# An Antibody Fv on a RimJ/RimL-Family N-Acetyltransferase: Reading an Interface Mutation by Mutation

The most distinctive residue of this site is an aspartate at the start of a helix, a negative charge beside a largely greasy surface. The target is a protein N-acetyltransferase of the RimJ/RimL family from Lewinellaceae; the sequence shown may be one domain of it.

Target sequence: MALQPPLETERLYLRKATPDDAHFFLALLTSKGWLDNIGDRGVYTLADAKKYLEEKILPGYQVPGQGTMLCVLKSDGTIIGNTGIYDRPGLDLKDFGFAFLEAFHGQGYAFEASVANLAYAKSHGINELLAITLPTNGPSLRLLGRLGFEREKMIRLEGDPEELVLLRRTSNTTT

That aspartate is Asp48. Near it lie the target's helical residues His23, Phe24, Leu26, Ala27, Thr30, Leu35, Leu46 and Ala47, and loop residues including Gly42, Tyr44, Thr45, Ile79, Leu101 and Phe104.

The binder is an antibody Fv, with residues numbered sequentially along each chain.

Starting heavy and light chains: VH: DVQLQESGPSLVKPSQTLSLTCSVTGDSVRIGFWSWIRKFPGNRLEYMGYVNLYGETYYNPSLKSRISITRDTSKNQYYLDLNSVTTEDTATYYCANLNEYYWGQGTLVTVSA VL: DIVLTQSPATLSVTPGNSVSLSCRASQSIGEKLHWYQQKSHESPRLLIKYASERASGIPSRFRGRGRGTRFRLSINSVETEDFGMYFCQQSGKRLATFGGGTKLEIK

Predicted structure:
């Protein structure tokens, strides 16, 4: 019953990250979209990206149904983004997130990947999720709405000067 | 073994575009971050910018309106275009990858009438 | 921008003696400081990465130390091949910057 990575969609494989994926993380975390909408994580060299993987990404795989899934194009093996489920300090439930490189926006990849990752989470008993995003992040808000997330309130996480929109989603267990 | 080699003109007239090529052997420009750096007379080094594995660029704000860095993965090359040069752009130009610590040999470009 | 200030600008030394070069950052960069040697008409050669880690093939007489804003490169028992320019470079921000250099010359 429980799904296991790699997950497969029409155009993508979703797989766990490995230490060999540092170039993708360096590109993602230095992209304009990441810096503008998510925030500076201090990752500016390949060595930083390797440390980020070891400390922030790989440990998350110890909990079934969550962690970062890399989205890989079937057509040529390019890693184009990620979607993940996390235990974020300051939230009462696990939260859902995604980030894609700009060249791959507007092509339905984020929605396609998110549907698969949410099914993966559900298959491991994760039936209720939060999401947080800036109120100015229209594309993220639209995608979360399409995935069934509903706006609940504004929040401010400890140490973060920005107010964020909090959204909530409950999986349908009848299917 | 990885080698980076700059090529292009050694003399460019003011107001023209300085165009340089970096040829890479022993590694692929499809992967990583590929940079241009220049050294002025008097030994001051300036980071100019990069192109990465996704074709995304970052430019030093001091050059942003004049600089373009591109790549051709089929030739395993990447390029610098610097527009509207002045004599203050006279420098030795290096291609580099600072994550792998690769540097080219450098090529002196003089901007003079 | 992170400004790196190197001192001294020139350091004259008799071979066999030891020297220490300074690099100060305008803001904390942790250990994200790297040292290069550059001789006339050559490309920069990496000596030390991340403040204290010697690059492959670099003799043990080269030692780096520092954290935050203050960094030093030491050369114990300077050899004739060590004369040339020395630069620090930081990777604590996306825009890499370099120090102004220290010229190591024979006394």
């Amino acid at each position: 019953m429980a799904l296991q990575p790699p997950l497969e969609t029409e155009r993508l494989y979703l797989r766990k990250a490995t230490p060999d994926d540092a170039h993708f993380f360096l590109a993602l975390l230095t992209s304009k979209g990441w810096l503008d909408n998510i925030g500076d994580r201090g990752v500016y060299t390949l060595a930083d990206a390797k440390k980020y993987l070891e400390e922030k990404i790989l440990p998350g795989y110890q909990v079934p149904g969550q962690g970062t899934m890399l989205c890989v194009l079937k057509s040529d093996g390019t890693i184009i983004g990620n979607t993940g489920i996390y235990d974020r300090p300051g939230l009462d439930l696990k939260d859902f997130g995604f980030a894609f490189l700009e060249a791959f926006h507007g092509q339905g990849y984020a929605f396609e990947a998110s549907v698969a990752n949410l099914a993966y989470a559900k298959s491991h008993g994760i039936n209720e999720l939060l999401a947080i995003t800036l109120p100015t992040n229209g594309p993220s808000l639209r995608l979360l709405g399409r995935l069934g997330f509903e706006r609940e309130k504004m929040i401010r996480l400890e140490g973060d000067p920005e107010e964020l929109v909090l959204l909530r989603r409950t999986s349908n267990t009848t299917t | 073994d990885v080698q980076l080699q700059e090529s292009g003109p050694s003399l460019v007239k003011p107001s023209q575009t300085l165009s340089l090529t970096c040829s890479v052997t022993g590694d692929s420009v499809r992967i990583g971050f590929w940079s241009w750096i220049r050294k002025f007379p008097g030994n001051r080094l300036e980071y100019m910018g990069y192109v990465n594995l996704y074709g995304e660029t970052y430019y030093n704000p001091s050059l942003k309106s004049r600089i373009s860095i591109t790549r051709d993965t089929s030739k395993n090359q990447y390029y610098l275009d610097l527009n509207s040069v002045t004599t203050e752009d006279t420098a030795t130009y290096y291609c580099a990858n600072l994550n792998e610590y690769y540097w080219g040999q450098g090529t002196l470009v003089t901007v003079s009438a | 921008d992170i400004v790196l200030t190197q001192s001294p600008a020139t350091l004259s030394v008799t071979p066999g003696n030891s020297v220490s070069l300074s690099c100060r950052a305008s803001q904390s960069i942790g250990e994200k400081l790297h040292w290069y040697q550059q001789k006339s008409h050559e490309s920069p050669r990496l000596l030390i990465k991340y403040a204290s880690e010697r690059a492959s093939g670099i003799p043990s007489r080269f030692r780096g130390r520092g954290r935050g804003t203050r960094f030093r490169l030491s050369i114990n028992s300077v050899e004739t091949e060590d004369f040339g320019m020395y630069f620090c470079q930081q990777s604590g921000k996306r825009l890499a910057t370099f120090g102004g250099g220290t010229k190591l010359e024979i006394k």

Structures and binding effects alike are model predictions here, not experimental findings.

In the starting model, light-chain Lys32 formed a salt bridge with Asp48 and a hydrogen bond to the backbone of Gly42. Heavy-chain Tyr54 lay against Ala27, Ile79, Leu101 and Phe104 and hydrogen-bonded to the backbone of Ile79. Heavy-chain Ile31 met His23, and Phe33 covered Leu26 and Ala27. This design was the first incumbent. Each candidate below was built from the incumbent of its moment and compared with it.

## Heavy-chain asparagine 52 to isoleucine

Asn52 sits in CDR-H2, where it only grazed the target's Ala27. So, the isoleucine 52 variant versus the incumbent: the candidate was predicted to bind far weaker, and the incumbent stayed. The model gave no trustworthy placement for the new side chain. Isoleucine lacks asparagine's polar amide, and that loss may matter more than the slight contact suggests.

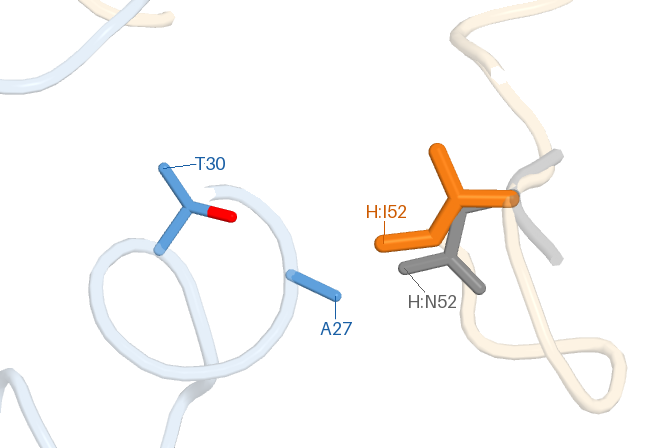
Heavy-chain asparagine 52 to isoleucine, old side chain gray and new one orange, near the target's Ala27 and Thr30 in blue. Each close-up shows one of several predicted models, with close polar atoms joined by dashes; the discussion ignores those that don't recur across predictions.

## Heavy-chain phenylalanine 33 to tyrosine, with light-chain glycine 92 to tyrosine

Phe33, in CDR-H1, packed against the target's Leu26 and Ala27. Gly92, in CDR-L3, made slight contact with Tyr44. Introducing both tyrosines was predicted to lower binding to the target by a wide margin, so neither was kept. Neither new side chain was placed reliably. One possible reason is that tyrosine 33 brings a polar hydroxyl to a greasy patch, but the pair cannot be untangled here.

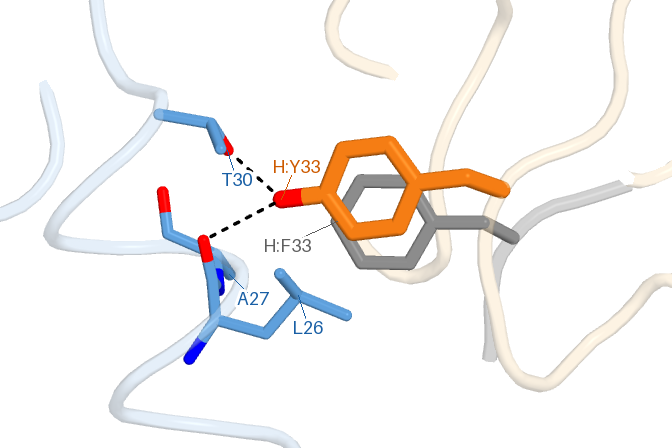
Heavy-chain phenylalanine 33 to tyrosine, with the target's Leu26, Ala27 and Thr30.

## Light-chain lysine 32 to tyrosine, with light-chain glycine 92 to tyrosine

Lys32, in CDR-L1, held the salt bridge with Asp48 and the hydrogen bond to Gly42's backbone; Gly92 again just brushed Tyr44. Given both mutations, the model expected binding that was greatly diminished, and the incumbent was unchanged. Neither tyrosine had a dependable pose. Tyrosine carries no positive charge to pair with Asp48, a likely cost, though the change at 92 may share the blame.

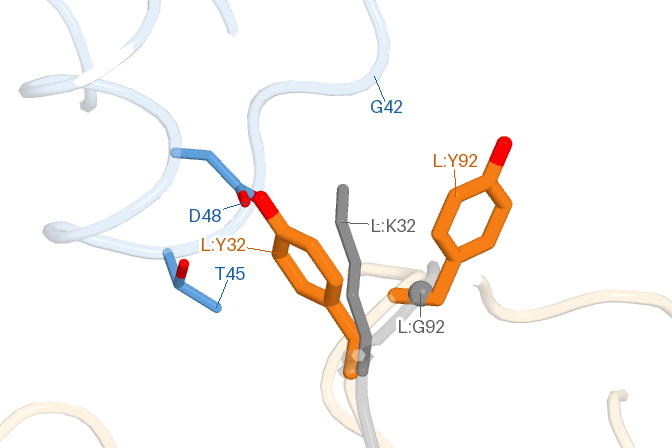
Light-chain lysine 32 to tyrosine and glycine 92 to tyrosine, the variant laid onto the earlier design's pose, with the target's Gly42, Thr45 and Asp48.

## Heavy-chain phenylalanine 33 to histidine

Here Phe33, resting on Leu26 and Ala27, was changed alone. So, the histidine 33 variant versus the incumbent: the candidate was predicted to bind far weaker and was set aside. Histidine still packed against Leu26 but no longer against Ala27. Its ring is smaller and more polar than phenylalanine's, which probably suits this hydrophobic patch less well.

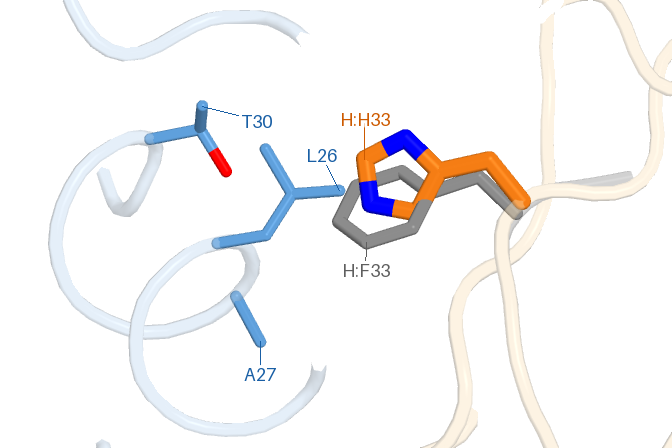
Heavy-chain phenylalanine 33 to histidine, with the target's Leu26, Ala27 and Thr30.

## Heavy-chain tyrosine 50 to leucine, with heavy-chain leucine 53 to isoleucine

Both positions belong to CDR-H2. Tyr50 lightly touched the target's Thr30, and Leu53 lightly touched His23 and Ala27. Introducing the two mutations together was predicted to lower binding to the target severely, and the incumbent carried on. The model was unsure where either new side chain went. Such slight original contacts do not explain so large a loss, and the two changes cannot be separated.

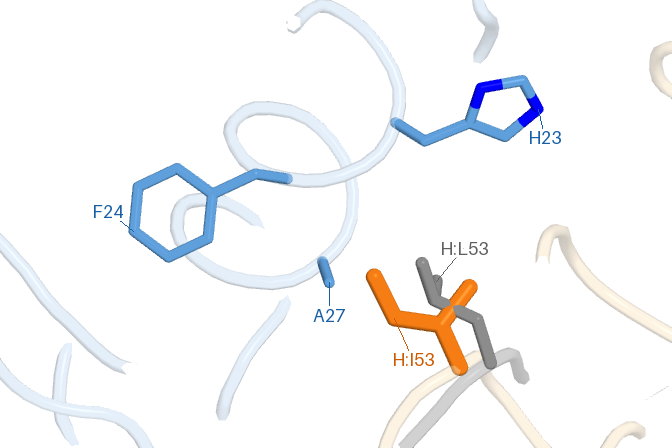
Heavy-chain leucine 53 to isoleucine, with the target's His23, Phe24 and Ala27.

## Heavy-chain tyrosine 54 to valine, with light-chain glycine 92 to aspartate

Tyr54, in CDR-H2, had the broadest contact in the design: Ala27, Ile79, Leu101 and Phe104, plus the hydrogen bond to Ile79's backbone. Gly92 made its usual faint contact with Tyr44. Given this pair, the model expected binding that was very much diminished; neither mutation was carried forward. No confident placement emerged for either residue. Valine is smaller and has no hydroxyl, so it probably could not replace tyrosine's packing and hydrogen bond, but aspartate 92 may also have hurt.

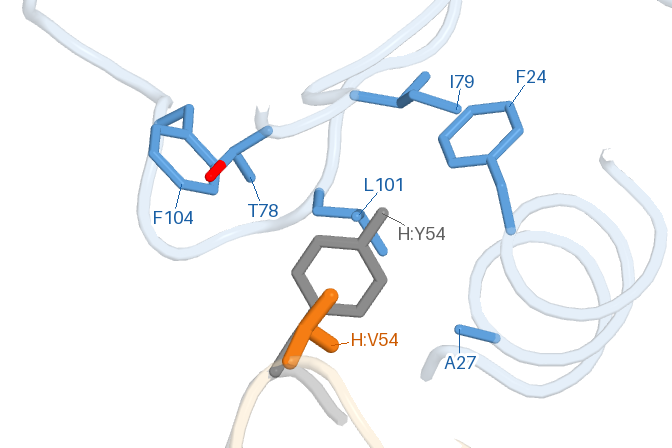
Heavy-chain tyrosine 54 to valine, the variant laid onto the earlier design's pose, with the target's Phe24, Ala27, Thr78, Ile79, Leu101 and Phe104.

## Heavy-chain tyrosine 50 to methionine

Tyr50 was now changed alone, giving up only its light touch on Thr30. So, the methionine 50 variant versus the incumbent: the candidate was predicted to bind better, and it became the new incumbent. Methionine itself had no lasting contact with the target, while heavy-chain Phe33 now also packed against His23. Methionine's flexible side chain may have let its neighbors settle differently, though that is only an inference.

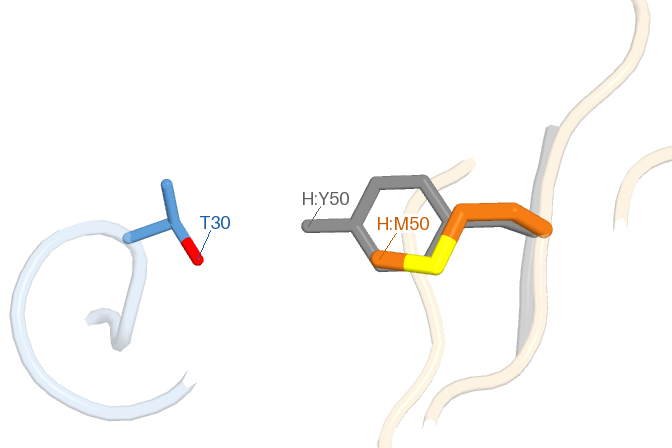
Heavy-chain tyrosine 50 to methionine, with the target's Thr30.

## Heavy-chain asparagine 99 to phenylalanine

With methionine 50 in place, attention turned to Asn99 in CDR-H3, which packed against Leu46 and hydrogen-bonded to its backbone. Introducing phenylalanine was predicted to lower binding to the target, a plain loss, and the incumbent held. The new ring covered Leu26, Tyr44, Thr45 and Leu46, and heavy-chain Tyr54 gained contact with Phe24. More contact did not mean better predicted binding. Phenylalanine's side chain cannot hydrogen-bond as asparagine's did, which may account for the drop.

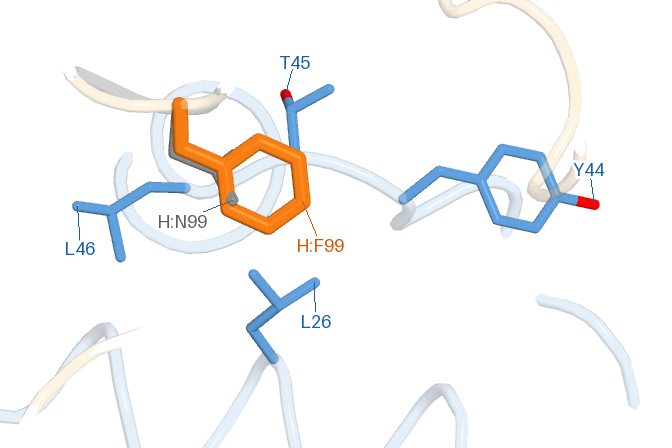
Heavy-chain asparagine 99 to phenylalanine, with the target's Leu26, Tyr44, Thr45 and Leu46.

## Heavy-chain asparagine 99 to phenylalanine, with light-chain lysine 32 to tyrosine

The same change at 99 was joined by one at Lys32, which still bridged to Asp48 and hydrogen-bonded to Gly42's backbone. Given the two, the model expected binding that was far diminished, and the incumbent remained. Neither side chain was confidently positioned. Phenylalanine 99 alone had cost less, so replacing the lysine probably added to the damage, consistent with losing its positive charge opposite Asp48.

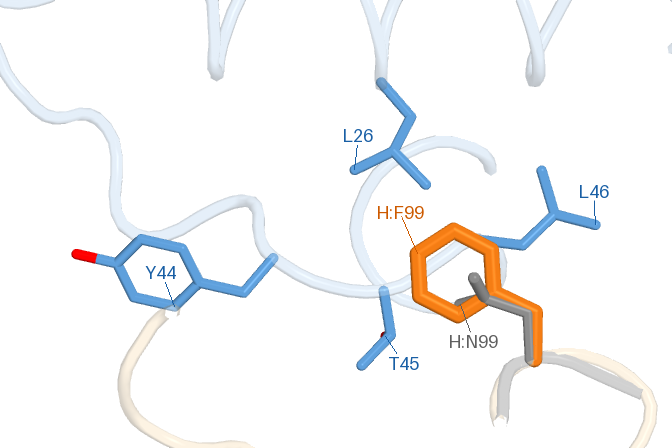
Heavy-chain asparagine 99 to phenylalanine, the variant laid onto the earlier design's pose, with the target's Leu26, Tyr44, Thr45 and Leu46.

## Light-chain glycine 92 to tyrosine

This time Gly92, with its faint contact to Tyr44, was mutated by itself. So, the tyrosine 92 variant versus the incumbent: the candidate was predicted to bind far weaker and was dropped. Tyrosine touched Tyr44 as faintly as glycine had, so the contacts do not explain the result. A large side chain where there had been none may simply have been hard to accommodate.

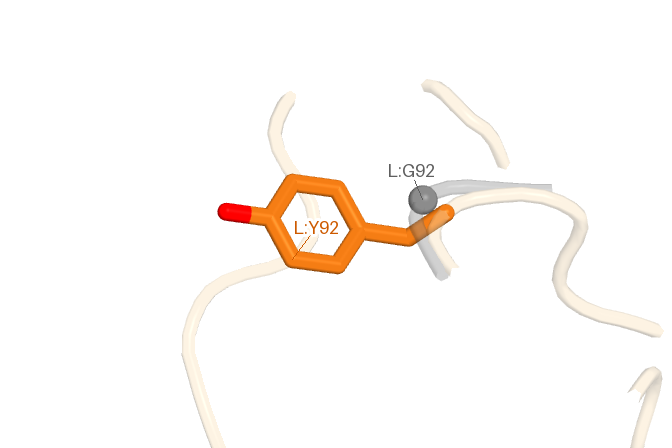
Light-chain glycine 92 to tyrosine, with no target residue close enough to be drawn.

## Heavy-chain phenylalanine 33 to leucine, with light-chain serine 91 to glycine

In this incumbent Phe33 packed against His23, Leu26 and Ala27, while Ser91, in CDR-L3, lightly met Tyr44 and Thr45. Introducing both mutations was predicted to lower binding to the target drastically, and neither was retained. The model settled on no clear position for either residue. Leucine is greasy but not aromatic, so the missing ring may be part of the cause; serine 91's share is unknown.

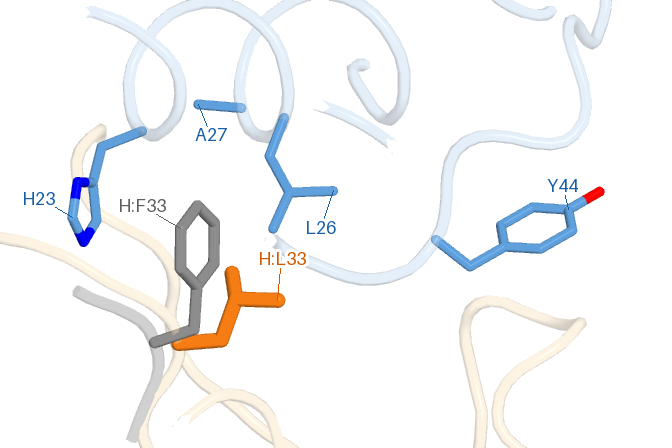
Heavy-chain phenylalanine 33 to leucine, the variant laid onto the earlier design's pose, with the target's His23, Leu26, Ala27 and Tyr44.

## Heavy-chain asparagine 99 to phenylalanine, with light-chain arginine 94 to methionine

Asn99 kept its packing and hydrogen bond at Leu46. Arg94, in CDR-L3, packed against Thr30 and Tyr44 and hydrogen-bonded to Thr30's backbone. Given both changes, the model expected binding that was heavily diminished, leaving the incumbent in place. Neither replacement was located with confidence. The loss exceeded that of phenylalanine 99 alone, which suggests that arginine 94 contributes; methionine's side chain has neither its charge nor its hydrogen-bonding capacity.

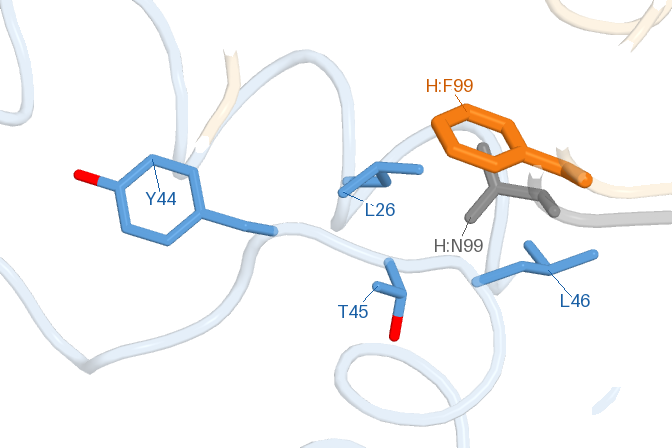
Heavy-chain asparagine 99 to phenylalanine, with the target's Leu26, Tyr44, Thr45 and Leu46.

## Heavy-chain asparagine 52 to glycine

Asn52 came up again, still only skimming Ala27. So, the glycine 52 variant versus the incumbent: the candidate was predicted to bind far weaker, and it went no further. The altered loop position was not modelled confidently. Like isoleucine, glycine lacks the polar amide, which fits the idea that this group matters.

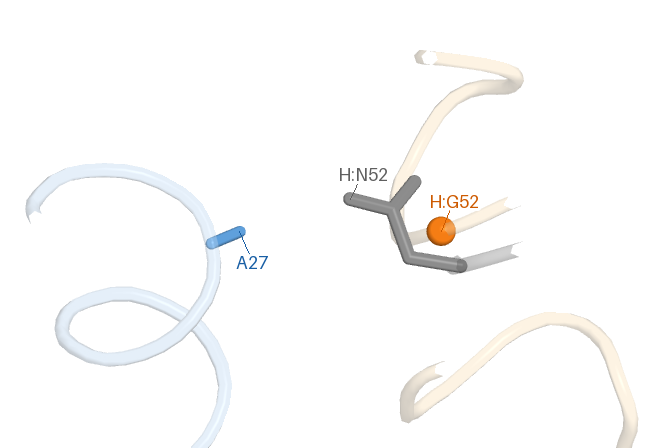
Heavy-chain asparagine 52 to glycine, with the target's Ala27.

## Light-chain glycine 92 to leucine

Gly92, barely in contact with Tyr44, was next exchanged for a greasy residue. Introducing leucine was predicted to lower binding to the target by a large amount, and glycine was kept. Leucine had no reliable pose. As with tyrosine, the added bulk is a plausible culprit.

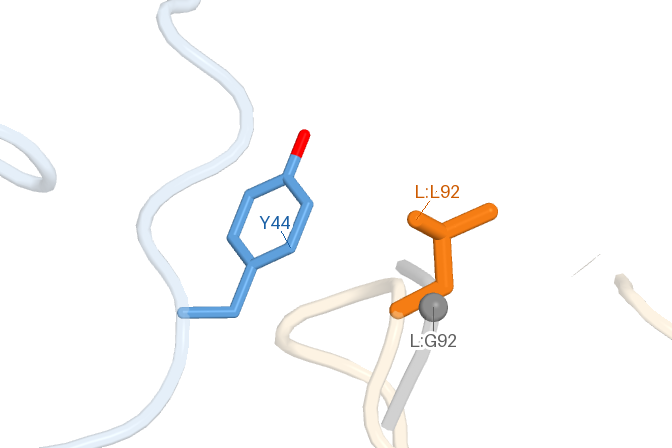
Light-chain glycine 92 to leucine, the variant laid onto the earlier design's pose, with the target's Tyr44.

## Heavy-chain asparagine 99 to lysine

Asn99, still packed on Leu46 and hydrogen-bonded to its backbone, was exchanged for a long, positively charged residue. Given lysine 99, the model expected binding that was profoundly diminished, so asparagine remained. The lysine could not be placed with confidence. Its length and charge both differ from asparagine's, and either could have disturbed the compact contact at Leu46.

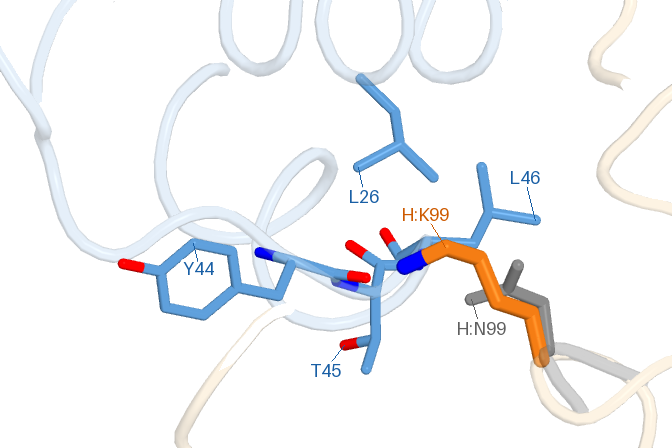
Heavy-chain asparagine 99 to lysine, the variant laid onto the earlier design's pose, with the target's Leu26, Tyr44, Thr45 and Leu46.

## Heavy-chain asparagine 99 to aspartate, with light-chain glycine 30 to aspartate

Asn99 had the same contacts at Leu46 as before; Gly30, in CDR-L1, had no stable contact with the target. So, the double-aspartate variant versus the incumbent: the candidate was predicted to bind better, and both mutations were carried forward. Aspartate 99 kept the packing and the hydrogen bond to Leu46's backbone, while aspartate 30 still met nothing steadily. Aspartate is close to asparagine in size, which may explain why the contact survived. The contacts do not explain the gain, nor which mutation produced it.

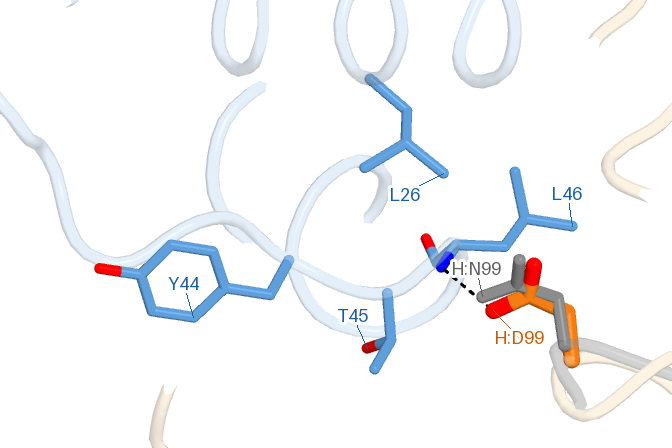
Heavy-chain asparagine 99 to aspartate, with the target's Leu26, Tyr44, Thr45 and Leu46.

## Heavy-chain methionine 50 to tyrosine, with light-chain tyrosine 50 to glutamine

The two chains each have a position 50. Heavy-chain Met50 had no lasting contact, and this mutation restored the original tyrosine. Light-chain Tyr50, in CDR-L2, packed on Ala47 and hydrogen-bonded to Thr45. Introducing both changes was predicted to raise binding to the target, and the candidate became the incumbent. Heavy-chain Tyr50 again touched Thr30 lightly, and light-chain glutamine only grazed Ala47. Lys32 also lost its hydrogen bond to Gly42's backbone. With fewer contacts overall, the improvement is unexplained and cannot be assigned to either mutation.

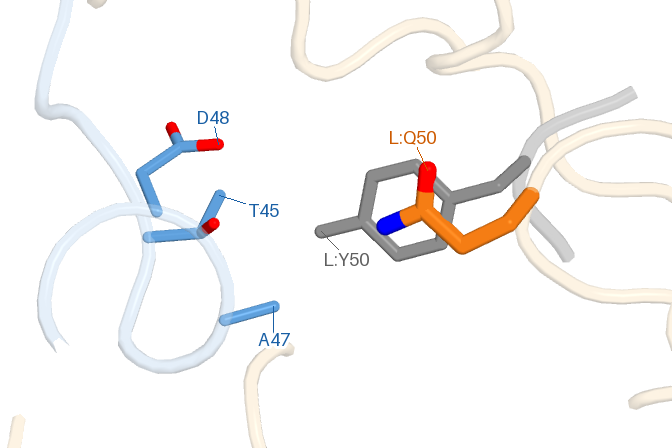
Light-chain tyrosine 50 to glutamine, with the target's Thr45, Ala47 and Asp48.

## The best design

The last incumbent was the best overall, predicted to bind far better than the starting design. It differs from the start by heavy-chain aspartate 99, light-chain aspartate 30 and light-chain glutamine 50; heavy-chain position 50 is tyrosine once more.

Final heavy and light chains: VH: DVQLQESGPSLVKPSQTLSLTCSVTGDSVRIGFWSWIRKFPGNRLEYMGYVNLYGETYYNPSLKSRISITRDTSKNQYYLDLNSVTTEDTATYYCANLDEYYWGQGTLVTVSA VL: DIVLTQSPATLSVTPGNSVSLSCRASQSIDEKLHWYQQKSHESPRLLIKQASERASGIPSRFRGRGRGTRFRLSINSVETEDFGMYFCQQSGKRLATFGGGTKLEIK

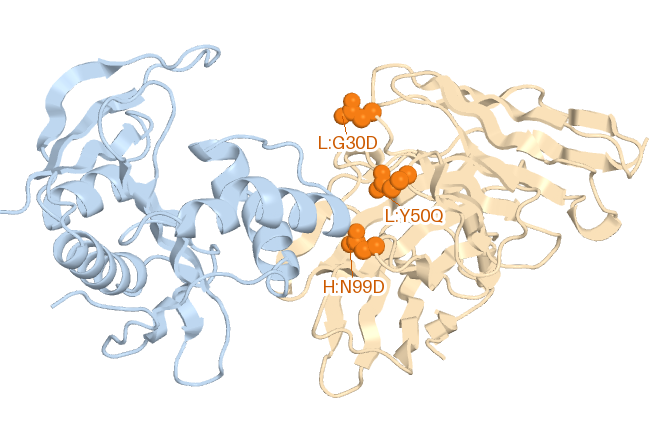
The whole final complex, target pale blue and binder pale orange, with the side chains that differ from the start as orange spheres.

## What this target wants from a binder

The predictions favor a greasy, aromatic heavy-chain core. Phenylalanine 33 belongs over Leu26 and Ala27: histidine failed there alone, and tyrosine and leucine failed in company. Tyrosine 54 appears well suited to Ala27, Ile79 and Leu101, though its only replacement, valine, was tested alongside another change. Isoleucine 31, against His23, was never varied.

Around that core, polar groups seem to matter. Heavy-chain position 99 favors a compact side chain that can hydrogen-bond to Leu46's backbone. Asparagine served, and aspartate did so in an improved pair; phenylalanine and lysine are best avoided. Asparagine 52 is worth keeping despite its faint contact, since both isoleucine and glycine were predicted to be much worse.

On the light chain, the predictions favor a positive charge at 32 to face Asp48, and arginine at 94 for Thr30 and Tyr44, although both were tested only in combinations. Glycine 92 should stay: tyrosine and leucine each failed alone, and aspartate failed in a pair.

The two positions numbered 50 call for more caution. In the heavy chain, methionine helped alone, yet tyrosine returned in a better pair. In the light chain, glutamine was accepted despite weaker contacts. The broader lesson is that counting contacts is not enough: phenylalanine 99 touched more of the target and was still predicted to bind less well.